The target is a bacterial acyl carrier protein, a small protein that holds acyl intermediates during biosynthesis.

Target sequence: MIDPLEIETKLLDFLKREVFASAVVVTPETDLIASGFDSMSLVRVLLFIEQSYGFWIPEGEITVDALQNVRSLAATAARILNAR

The binder is a nanobody (VHH) of 121 residues.

Starting design: EVQLVESGGGLVQPGGSLRLSCAASGRTFDDDDMGWFRQAPGKGRELVASINWNGDKTYYPDSVEGRFTISRDNAKRMVYLQMNSLRAEDTAVYYCAAWGIDEESVLSIYWGQGTQVTVSS

Folding the sequences together gives this model.
């Protein structure tokens, strides 16, 4: 079983390194869209998850609610991974 | 639905150039972000370029920055990838993709069939 906190930590690190400018503070609760996260960045995150965990999140699971922040996205990914 | 057809792949020597084309048909092209992905044998797929719906934002990973250029022509419903200074490690199947958030607030992603690019001496 994969811990949602592990996914959360990896996503935060990826976003800080690759997606957001260094001045942008990103926490698990940070509103991603208000911080400049967009659909181009979303595809990069989905690829990161695929590379890290070997699965592509089904598009039906990628909702605005799942994308609110890193915590919600990590919880969504963990739920799908653990249900396999 | 969206249909995407890639073309322009082939065999090229290191240091050479290729231009890939992606023709889109079907639903609204003008509202979708577009990109090019590649997958080499035994490796995971990799995003190599993306461009937003109106063309004012682009993204490239470090591995291709300065060598690849994505562009789009919305009047012709085309997306292009200009690949310069090609290297053996650029050898892969290249896929065009289109994505956007629909009216149900859910991500939709559509993929083309892929075109082979081989960089070899």
């Amino acid at each position: 079983m994969i811990d949602p906190l592990e996914i959360e930590t990896k996503l935060l690190d990826f976003l800080k390194r690759e997606v957001f400018a260094s001045a942008v503070v990103v926490t698990p609760e940070t509103d991603l869209i208000a911080s400049g996260f967009d659909s181009m960045s979303l595809v990069r995150v989905l690829l990161f998850i695929e590379q890290s965990y070997g699965f592509w999140i089904p598009e039906g699971e990628i909702t605005v609610d799942a994308l609110q922040n890193v915590r919600s996205l990590a919880a969504t990914a963990a739920r799908i991974l653990n249900a396999r | 639905e969206v249909q995407l057809v890639e073309s322009g792949g082939g065999l090229v020597q290191p240091g050479g150039s290729l231009r890939l084309s992606c023709a889109a048909s079907g639903r609204t092209f003008d509202d979708d972000d577009m990109g090019w992905f590649r997958q080499a044998p035994g490796k995971g797929r990799e995003l190599v370029a993306s461009i937003n719906w109106n063309g004012d934002k682009t993204y490239y990973p470090d591995s291709v920055e300065g060598r690849f250029t994505i562009s789009r022509d919305n009047a012709k419903r085309m997306v292009y990838l200009q690949m310069n200074s090609l290297r053996a490690e650029d050898t892969a199947v290249y896929y065009c993709a289109a994505w956007g958030i629909d009216e149900e607030s859910v991500l939709s992603i559509y993929w083309g069939q892929g075109t082979q690019v081989t960089v070899s001496s």

Both chains are numbered sequentially, without an antibody numbering scheme. The site on the target comprises helical residues S39, M40, L42, V43, R44, L46, L47, E50, V64 and L67, and loop residues G36, D38, W56, E59, G60, I62 and T63.

All structures and effects are computed rather than measured, with each effect drawn from a comparison of modelled interfaces. Every trial makes substitutions in the binder and is compared with the current lead, initially the starting design.

## Trial 1

M to A at position 34, in CDR1, has a neutral predicted effect. Neither side chain makes steady contact with the target. The backbone hydrogen bond between binder L107 and target I62 disappears without evident cost. The current lead is unchanged.

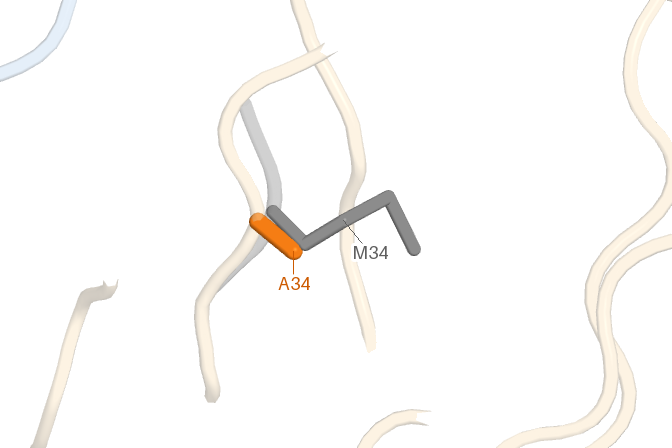
M to A at position 34, with no target residue near enough to draw; close-ups show old side chains in gray, new ones in orange and target residues in blue. Dashes in these pictures mark polar contacts in a single prediction; a bond that most other predictions lack is treated as absent in the text.

## Trial 2

CDR3 receives S to G at position 105 and I to M at position 109, and the predicted effect is positive. G105 gives up packing on target V64 but keeps the backbone hydrogen bond to it. Whereas I109 packs only on target W56, M109 also reaches V43 and E59, plausibly because it is longer and more flexible. Binder R45 and L107 gain packing on target W56 and E59, respectively. The contributions cannot be separated, and both substitutions enter the current lead.

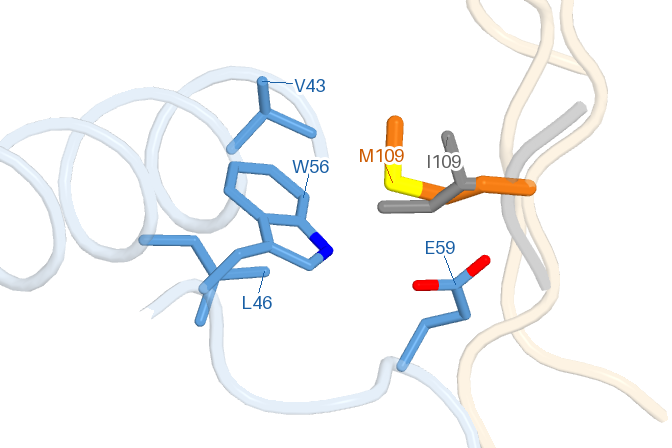
I to M at position 109, with target V43, L46, W56 and E59.

## Trial 3

For W to N at position 99 with M to N at position 109, both in CDR3, the predicted effect is strongly negative. N99 still touches target S39 but loses the hydrogen bond to its backbone and the packing on M40 and V43. N109 retains only target E59. Binder R45 also loses its salt bridge with target E50. Short polar amides probably cover this greasy surface poorly, and the pair is discarded.

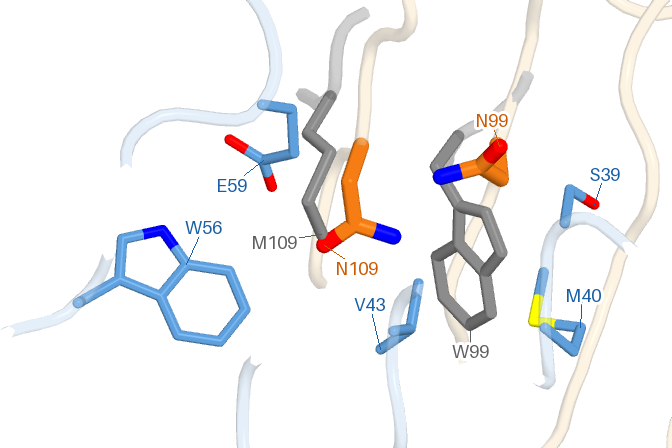
W to N at position 99 and M to N at position 109, with target S39, M40, V43, W56 and E59.

## Trial 4

D to I at position 33 (CDR1) and Y to F at position 59 (CDR2) together have a large negative predicted effect. I33 packs on target S39 and M40 but cannot make the aspartate's hydrogen bond to S39. F59 packs on target R44, as the tyrosine does. The lost hydrogen bond is the likelier cause, although it is not isolated. Neither substitution is kept.

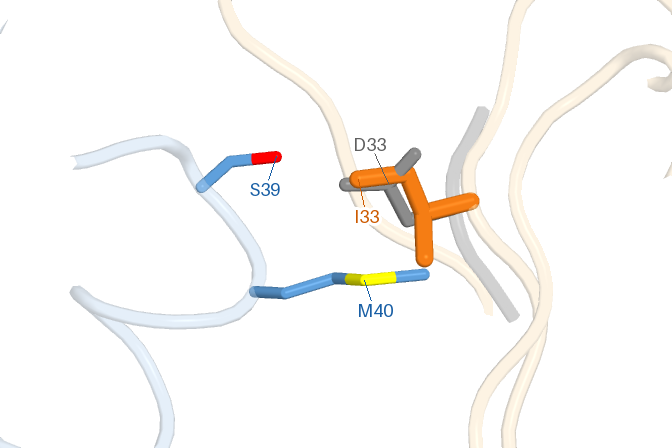
D to I at position 33, with target S39 and M40.

## Trial 5

The predicted effect of V to T at position 106, in CDR3, is negligible. These similarly shaped side chains both pack on target G60, which suggests that the contact tolerates a hydroxyl. The current lead retains valine.

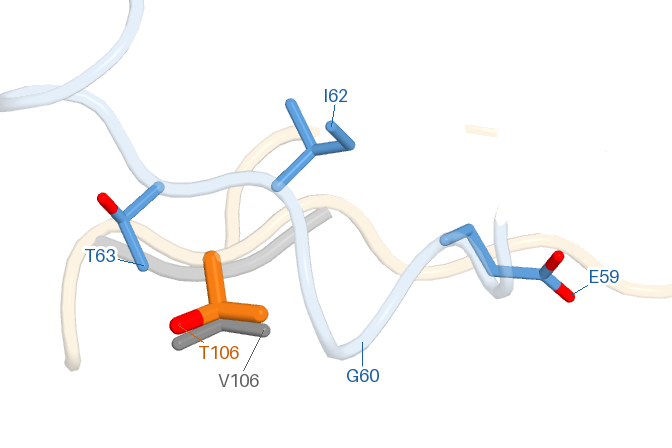
V to T at position 106, with target E59, G60, I62 and T63.

## Trial 6

Combining D to M at position 33 with G to M at position 105 gives a strongly negative predicted effect. In the current lead, these positions hydrogen-bond to target S39 and the V64 backbone, respectively. The variant cannot be placed reliably on the target, so no new contacts can be described. Loss of the carboxylate or crowding near V64 might be responsible. Both substitutions are dropped.

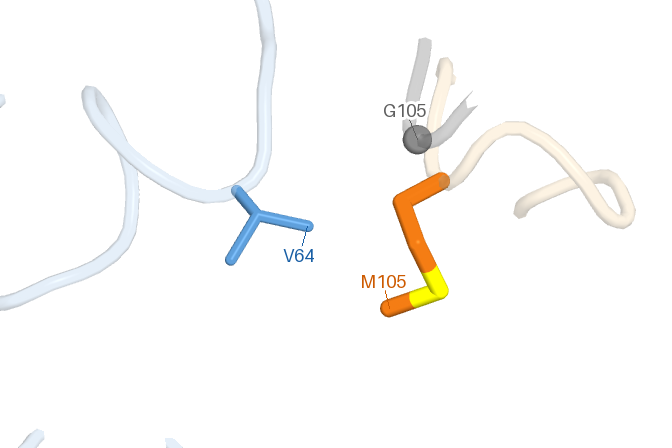
G to M at position 105, with target V64.

## Trial 7

With L to F at position 107, in CDR3, the predicted effect is positive. F107 preserves the leucine's packing on target L42, E59 and I62 and its backbone hydrogen bond with I62, while adding V43 and L46. The larger ring appears to fill this hydrophobic patch more completely. This variant becomes the current lead.

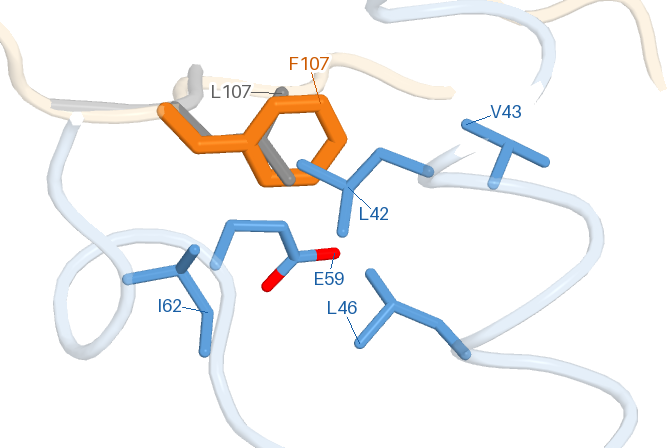
L to F at position 107, with target L42, V43, L46, E59 and I62.

## Trial 8

W to F at position 99 and I to F at position 101, both in CDR3, yield a positive predicted effect. F99 forfeits the indole's hydrogen bond to the target S39 backbone but packs on S39, M40 and V43. I101 only grazes target L67, whereas F101 lies against S39, L42, V64 and L67. That broader nonpolar coverage may explain the gain, though neither substitution is tested alone. Both are carried forward.

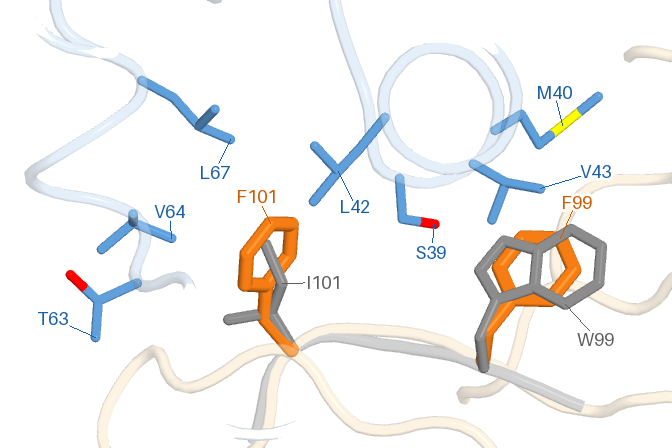
W to F at position 99 and I to F at position 101, with target S39, M40, L42, V43, V64 and L67.

## Trial 9

When Y to R at position 59 accompanies F to L at position 101, the predicted effect is negative. R59 still packs on target R44 and adds M40, but brings a positive charge close to that arginine. L101 keeps only target L67, and binder K57 loses contact with target M40. Repulsion and reduced packing could both contribute. The current lead stands.

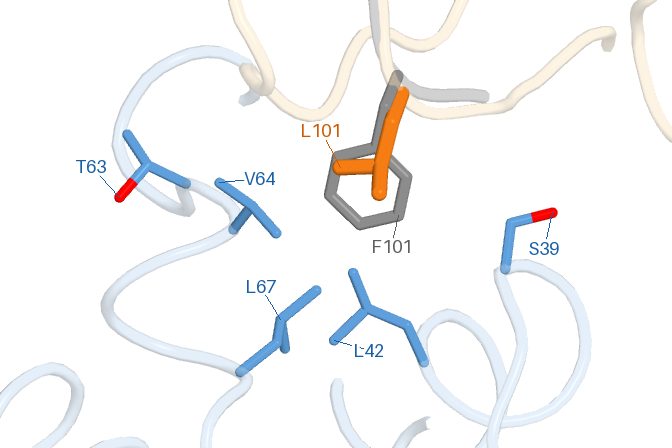
F to L at position 101, with target S39, L42, T63, V64 and L67.

## Trial 10

I to F at position 51 (CDR2), paired with F to Y at position 107, has a negative predicted effect. Position 51 has only marginal contact with target M40 in either form. Y107 keeps the backbone hydrogen bonds to target G60 and I62 seen in the current lead and adds one to the S39 backbone, but loses packing on V43. Burying a hydroxyl may cost more than the new bond returns, or F51 may disturb the binder itself. Neither is adopted.

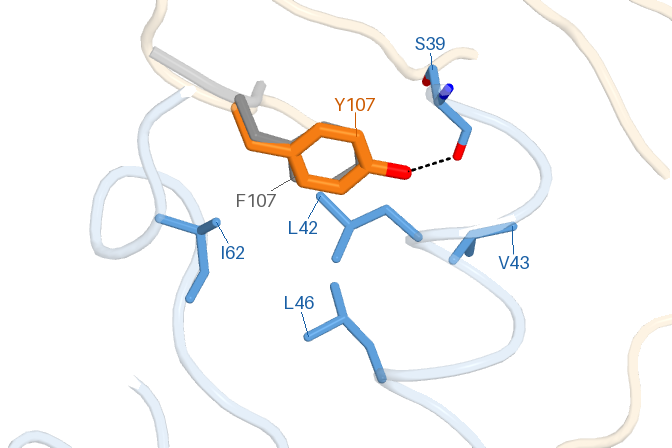
F to Y at position 107, with target S39, L42, V43, L46 and I62.

## Trial 11

The predicted effect is neutral for I to L at position 51 with S to G at position 108 (CDR3). Like the isoleucine, L51 merely brushes target M40. S108 has no steady contact, and G108 only skims target E59. Both positions seem peripheral, and the current lead stays.

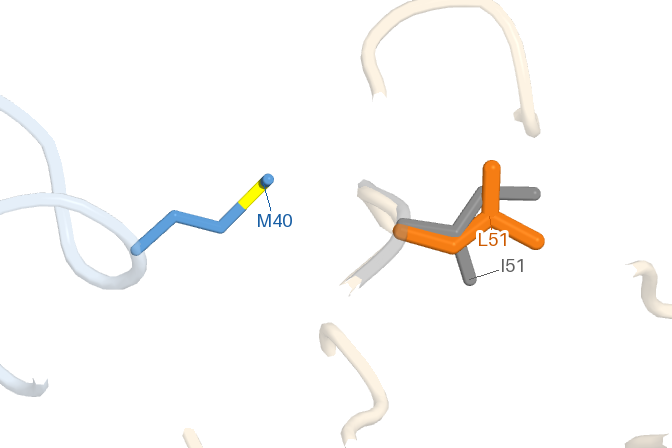
I to L at position 51, with target M40.

## Trial 12

F to V at position 99 and V to M at position 106 produce a markedly negative predicted effect. V99 touches the same target residues as the ring, and M106 adds target T63 to G60, so these contacts alone do not explain the result. Elsewhere, binder D33 and K57 lose target M40, and K57 loses its salt bridge with target D38. The smaller valine may let the binder shift. The pair is not retained.

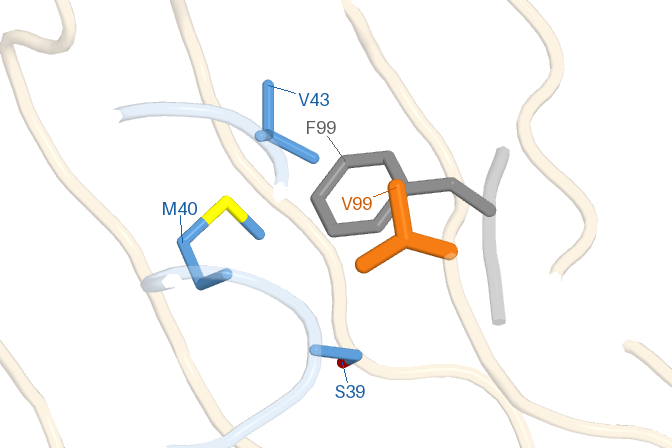
F to V at position 99, with target S39, M40 and V43.

## Trial 13

For E to D at position 103 and F to L at position 107, both in CDR3, the predicted effect is negative. Neither acidic residue contacts the target steadily. L107 packs on target L42 and E59, losing V43, L46, I62 and the backbone hydrogen bonds with G60 and I62. Binder W111 also loses its hydrogen bond to target E59. These losses point to position 107, and the current lead is kept.

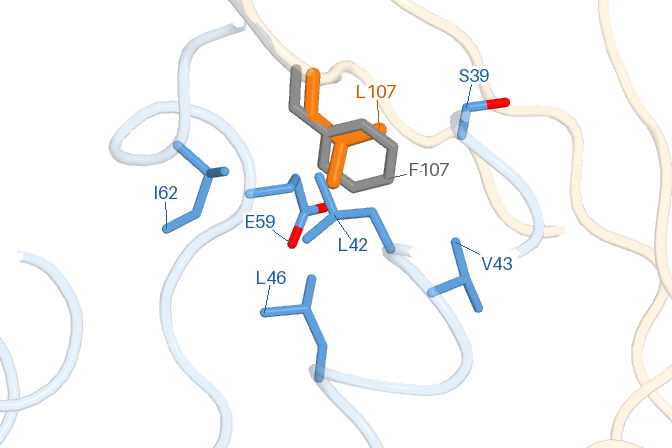
F to L at position 107, with target S39, L42, V43, L46, E59 and I62.

## Trial 14

S to K at position 50 (CDR2) with G to F at position 100 (CDR3) has a strongly negative predicted effect. S50 and G100 only lightly touch target M40 and S39, respectively. K50 packs on M40 and forms a salt bridge with target D38, but binder K57 loses both interactions, and binder D33 comes near the like charge of D38. F100 finds no steady contact. The new salt bridge thus appears merely to replace an existing one. Both substitutions are set aside.

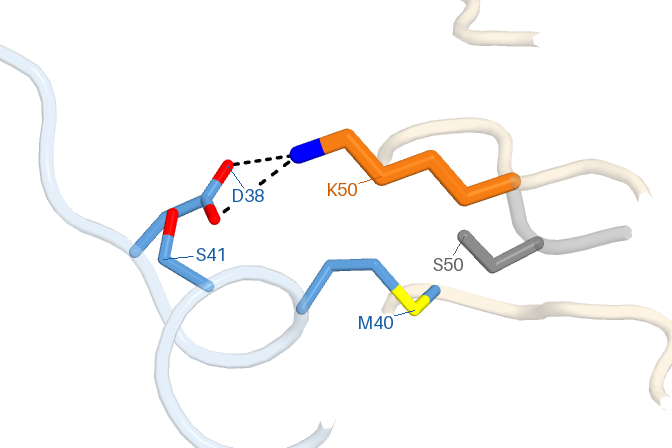
S to K at position 50, with target D38, M40 and S41.

## Trial 15

D to L at position 32 (CDR1) and V to T at position 106 have no appreciable predicted effect. Position 32 lacks steady target contact either way, and T106 packs on target G60 as valine does. Binder F107 trades target V43 for E59 and loses its backbone bond to G60, apparently at little cost. The current lead remains.

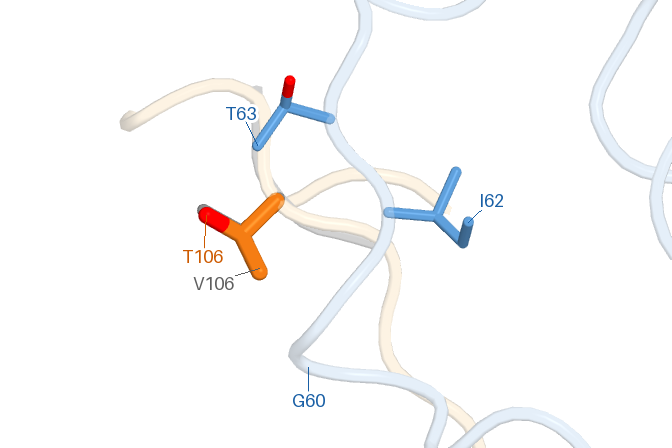
V to T at position 106, with target G60, I62 and T63.

## Trial 16

With Y to V at position 59 and F to S at position 101, the predicted effect is large and negative. V59 touches target M40 instead of R44, and S101 loses all the ring's contacts. The backbone bonds from binder G105 to target V64 and from binder F107 to target G60 also disappear. The ring may help seat CDR3, although V59 could share responsibility. Neither substitution is carried forward.

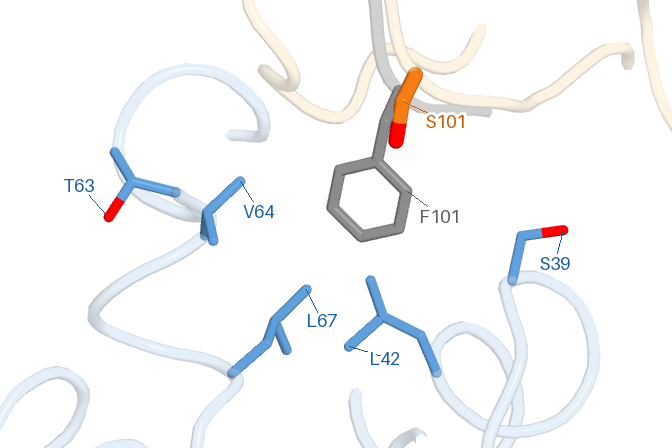
F to S at position 101, with target S39, L42, T63, V64 and L67.

## Trial 17

V to T at position 106, now made alone in the current lead, has a neutral predicted effect. Packing on target G60 persists, consistent with trials 5 and 15. Valine stays.

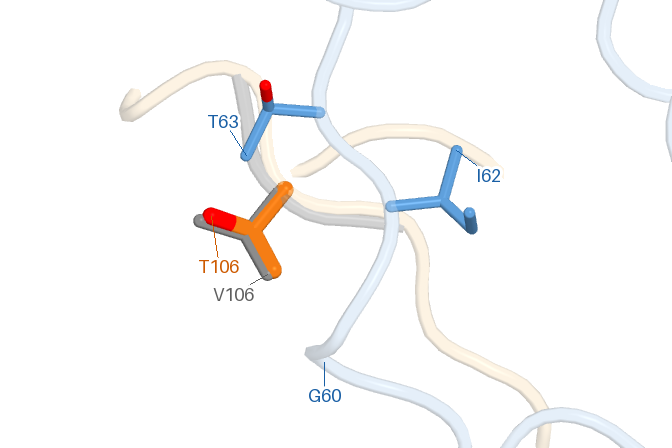
V to T at position 106, with target G60, I62 and T63.

## Trial 18

The predicted effect of D to V at position 33 with Y to N at position 59 is strongly negative. V33 packs on target S39 and M40 without the hydrogen bond, and N59 scarcely reaches target R44. Binder K57 loses target D38 and M40, and binder F101 loses target V64. A new hydrogen bond from the binder M109 backbone to target E59 evidently does not compensate. The pair is discarded.

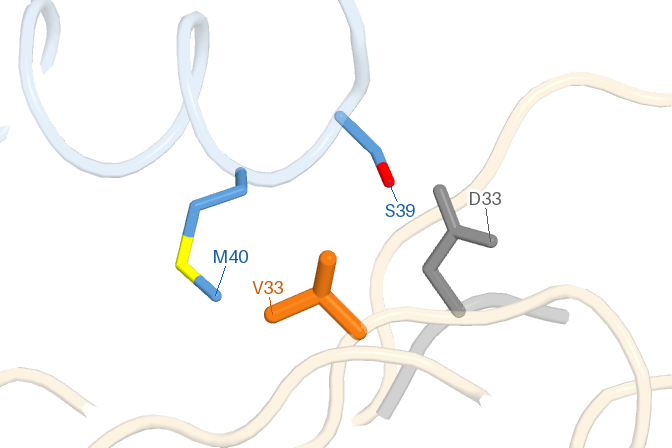
D to V at position 33, with target S39 and M40.

## Trial 19

On its own, F to L at position 107 has a negative predicted effect. As in trial 13, L107 packs only on target L42 and E59 and loses the backbone bonds to G60 and I62. This substitution is therefore enough to account for that earlier result, probably through poorer filling of the hydrophobic patch. The current lead retains phenylalanine.

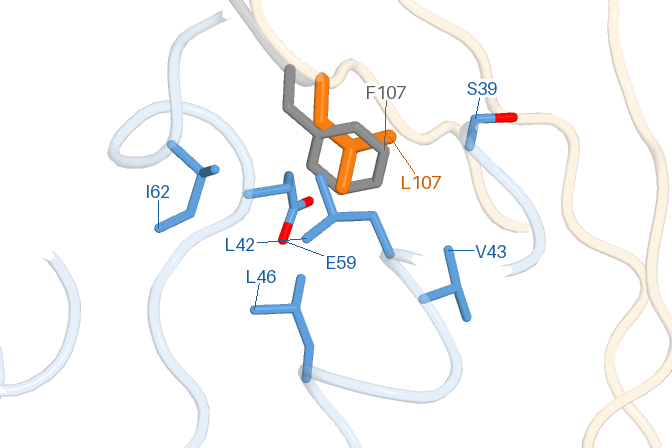
F to L at position 107, with target S39, L42, V43, L46, E59 and I62.

## Final design

The best design is that of trial 8, with F99, F101, G105, F107 and M109 substituted into CDR3. Its interface is modelled with confidence, and its predicted improvement over the start is large.

Final sequence: EVQLVESGGGLVQPGGSLRLSCAASGRTFDDDDMGWFRQAPGKGRELVASINWNGDKTYYPDSVEGRFTISRDNAKRMVYLQMNSLRAEDTAVYYCAAFGFDEEGVFSMYWGQGTQVTVSS

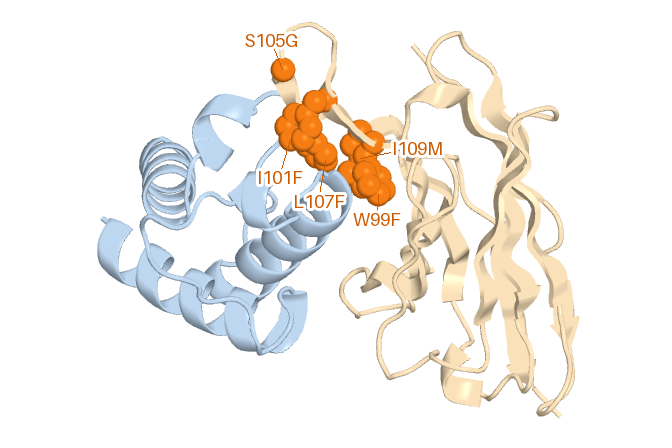
The whole final complex, with the target pale blue, the binder pale orange and side chains differing from the start as orange spheres.

The predictions favor large nonpolar CDR3 side chains across the target's hydrophobic face. Phenylalanine at binder position 107, covering target L42, V43, L46 and I62, has the most direct support. Evidence from paired substitutions favors an aromatic ring at 99 over target M40 and V43, phenylalanine at 101 against L42, V64 and L67, and methionine at 109 against V43 and W56. Glycine at 105 suffices for the backbone bond to target V64, while 106 accepts valine or threonine.

Around this core, the favored design pairs binder D33 with target S39, binder K57 with target D38, binder R45 with target E50, and binder Y59 with target R44. The predictions argue against smaller or more polar residues at 99, 101, 107 and 109. Although tested only in pairs, nonpolar residues at 33, a positive charge beside target R44, and added bulk at 50, 100 or 105 also appear best avoided.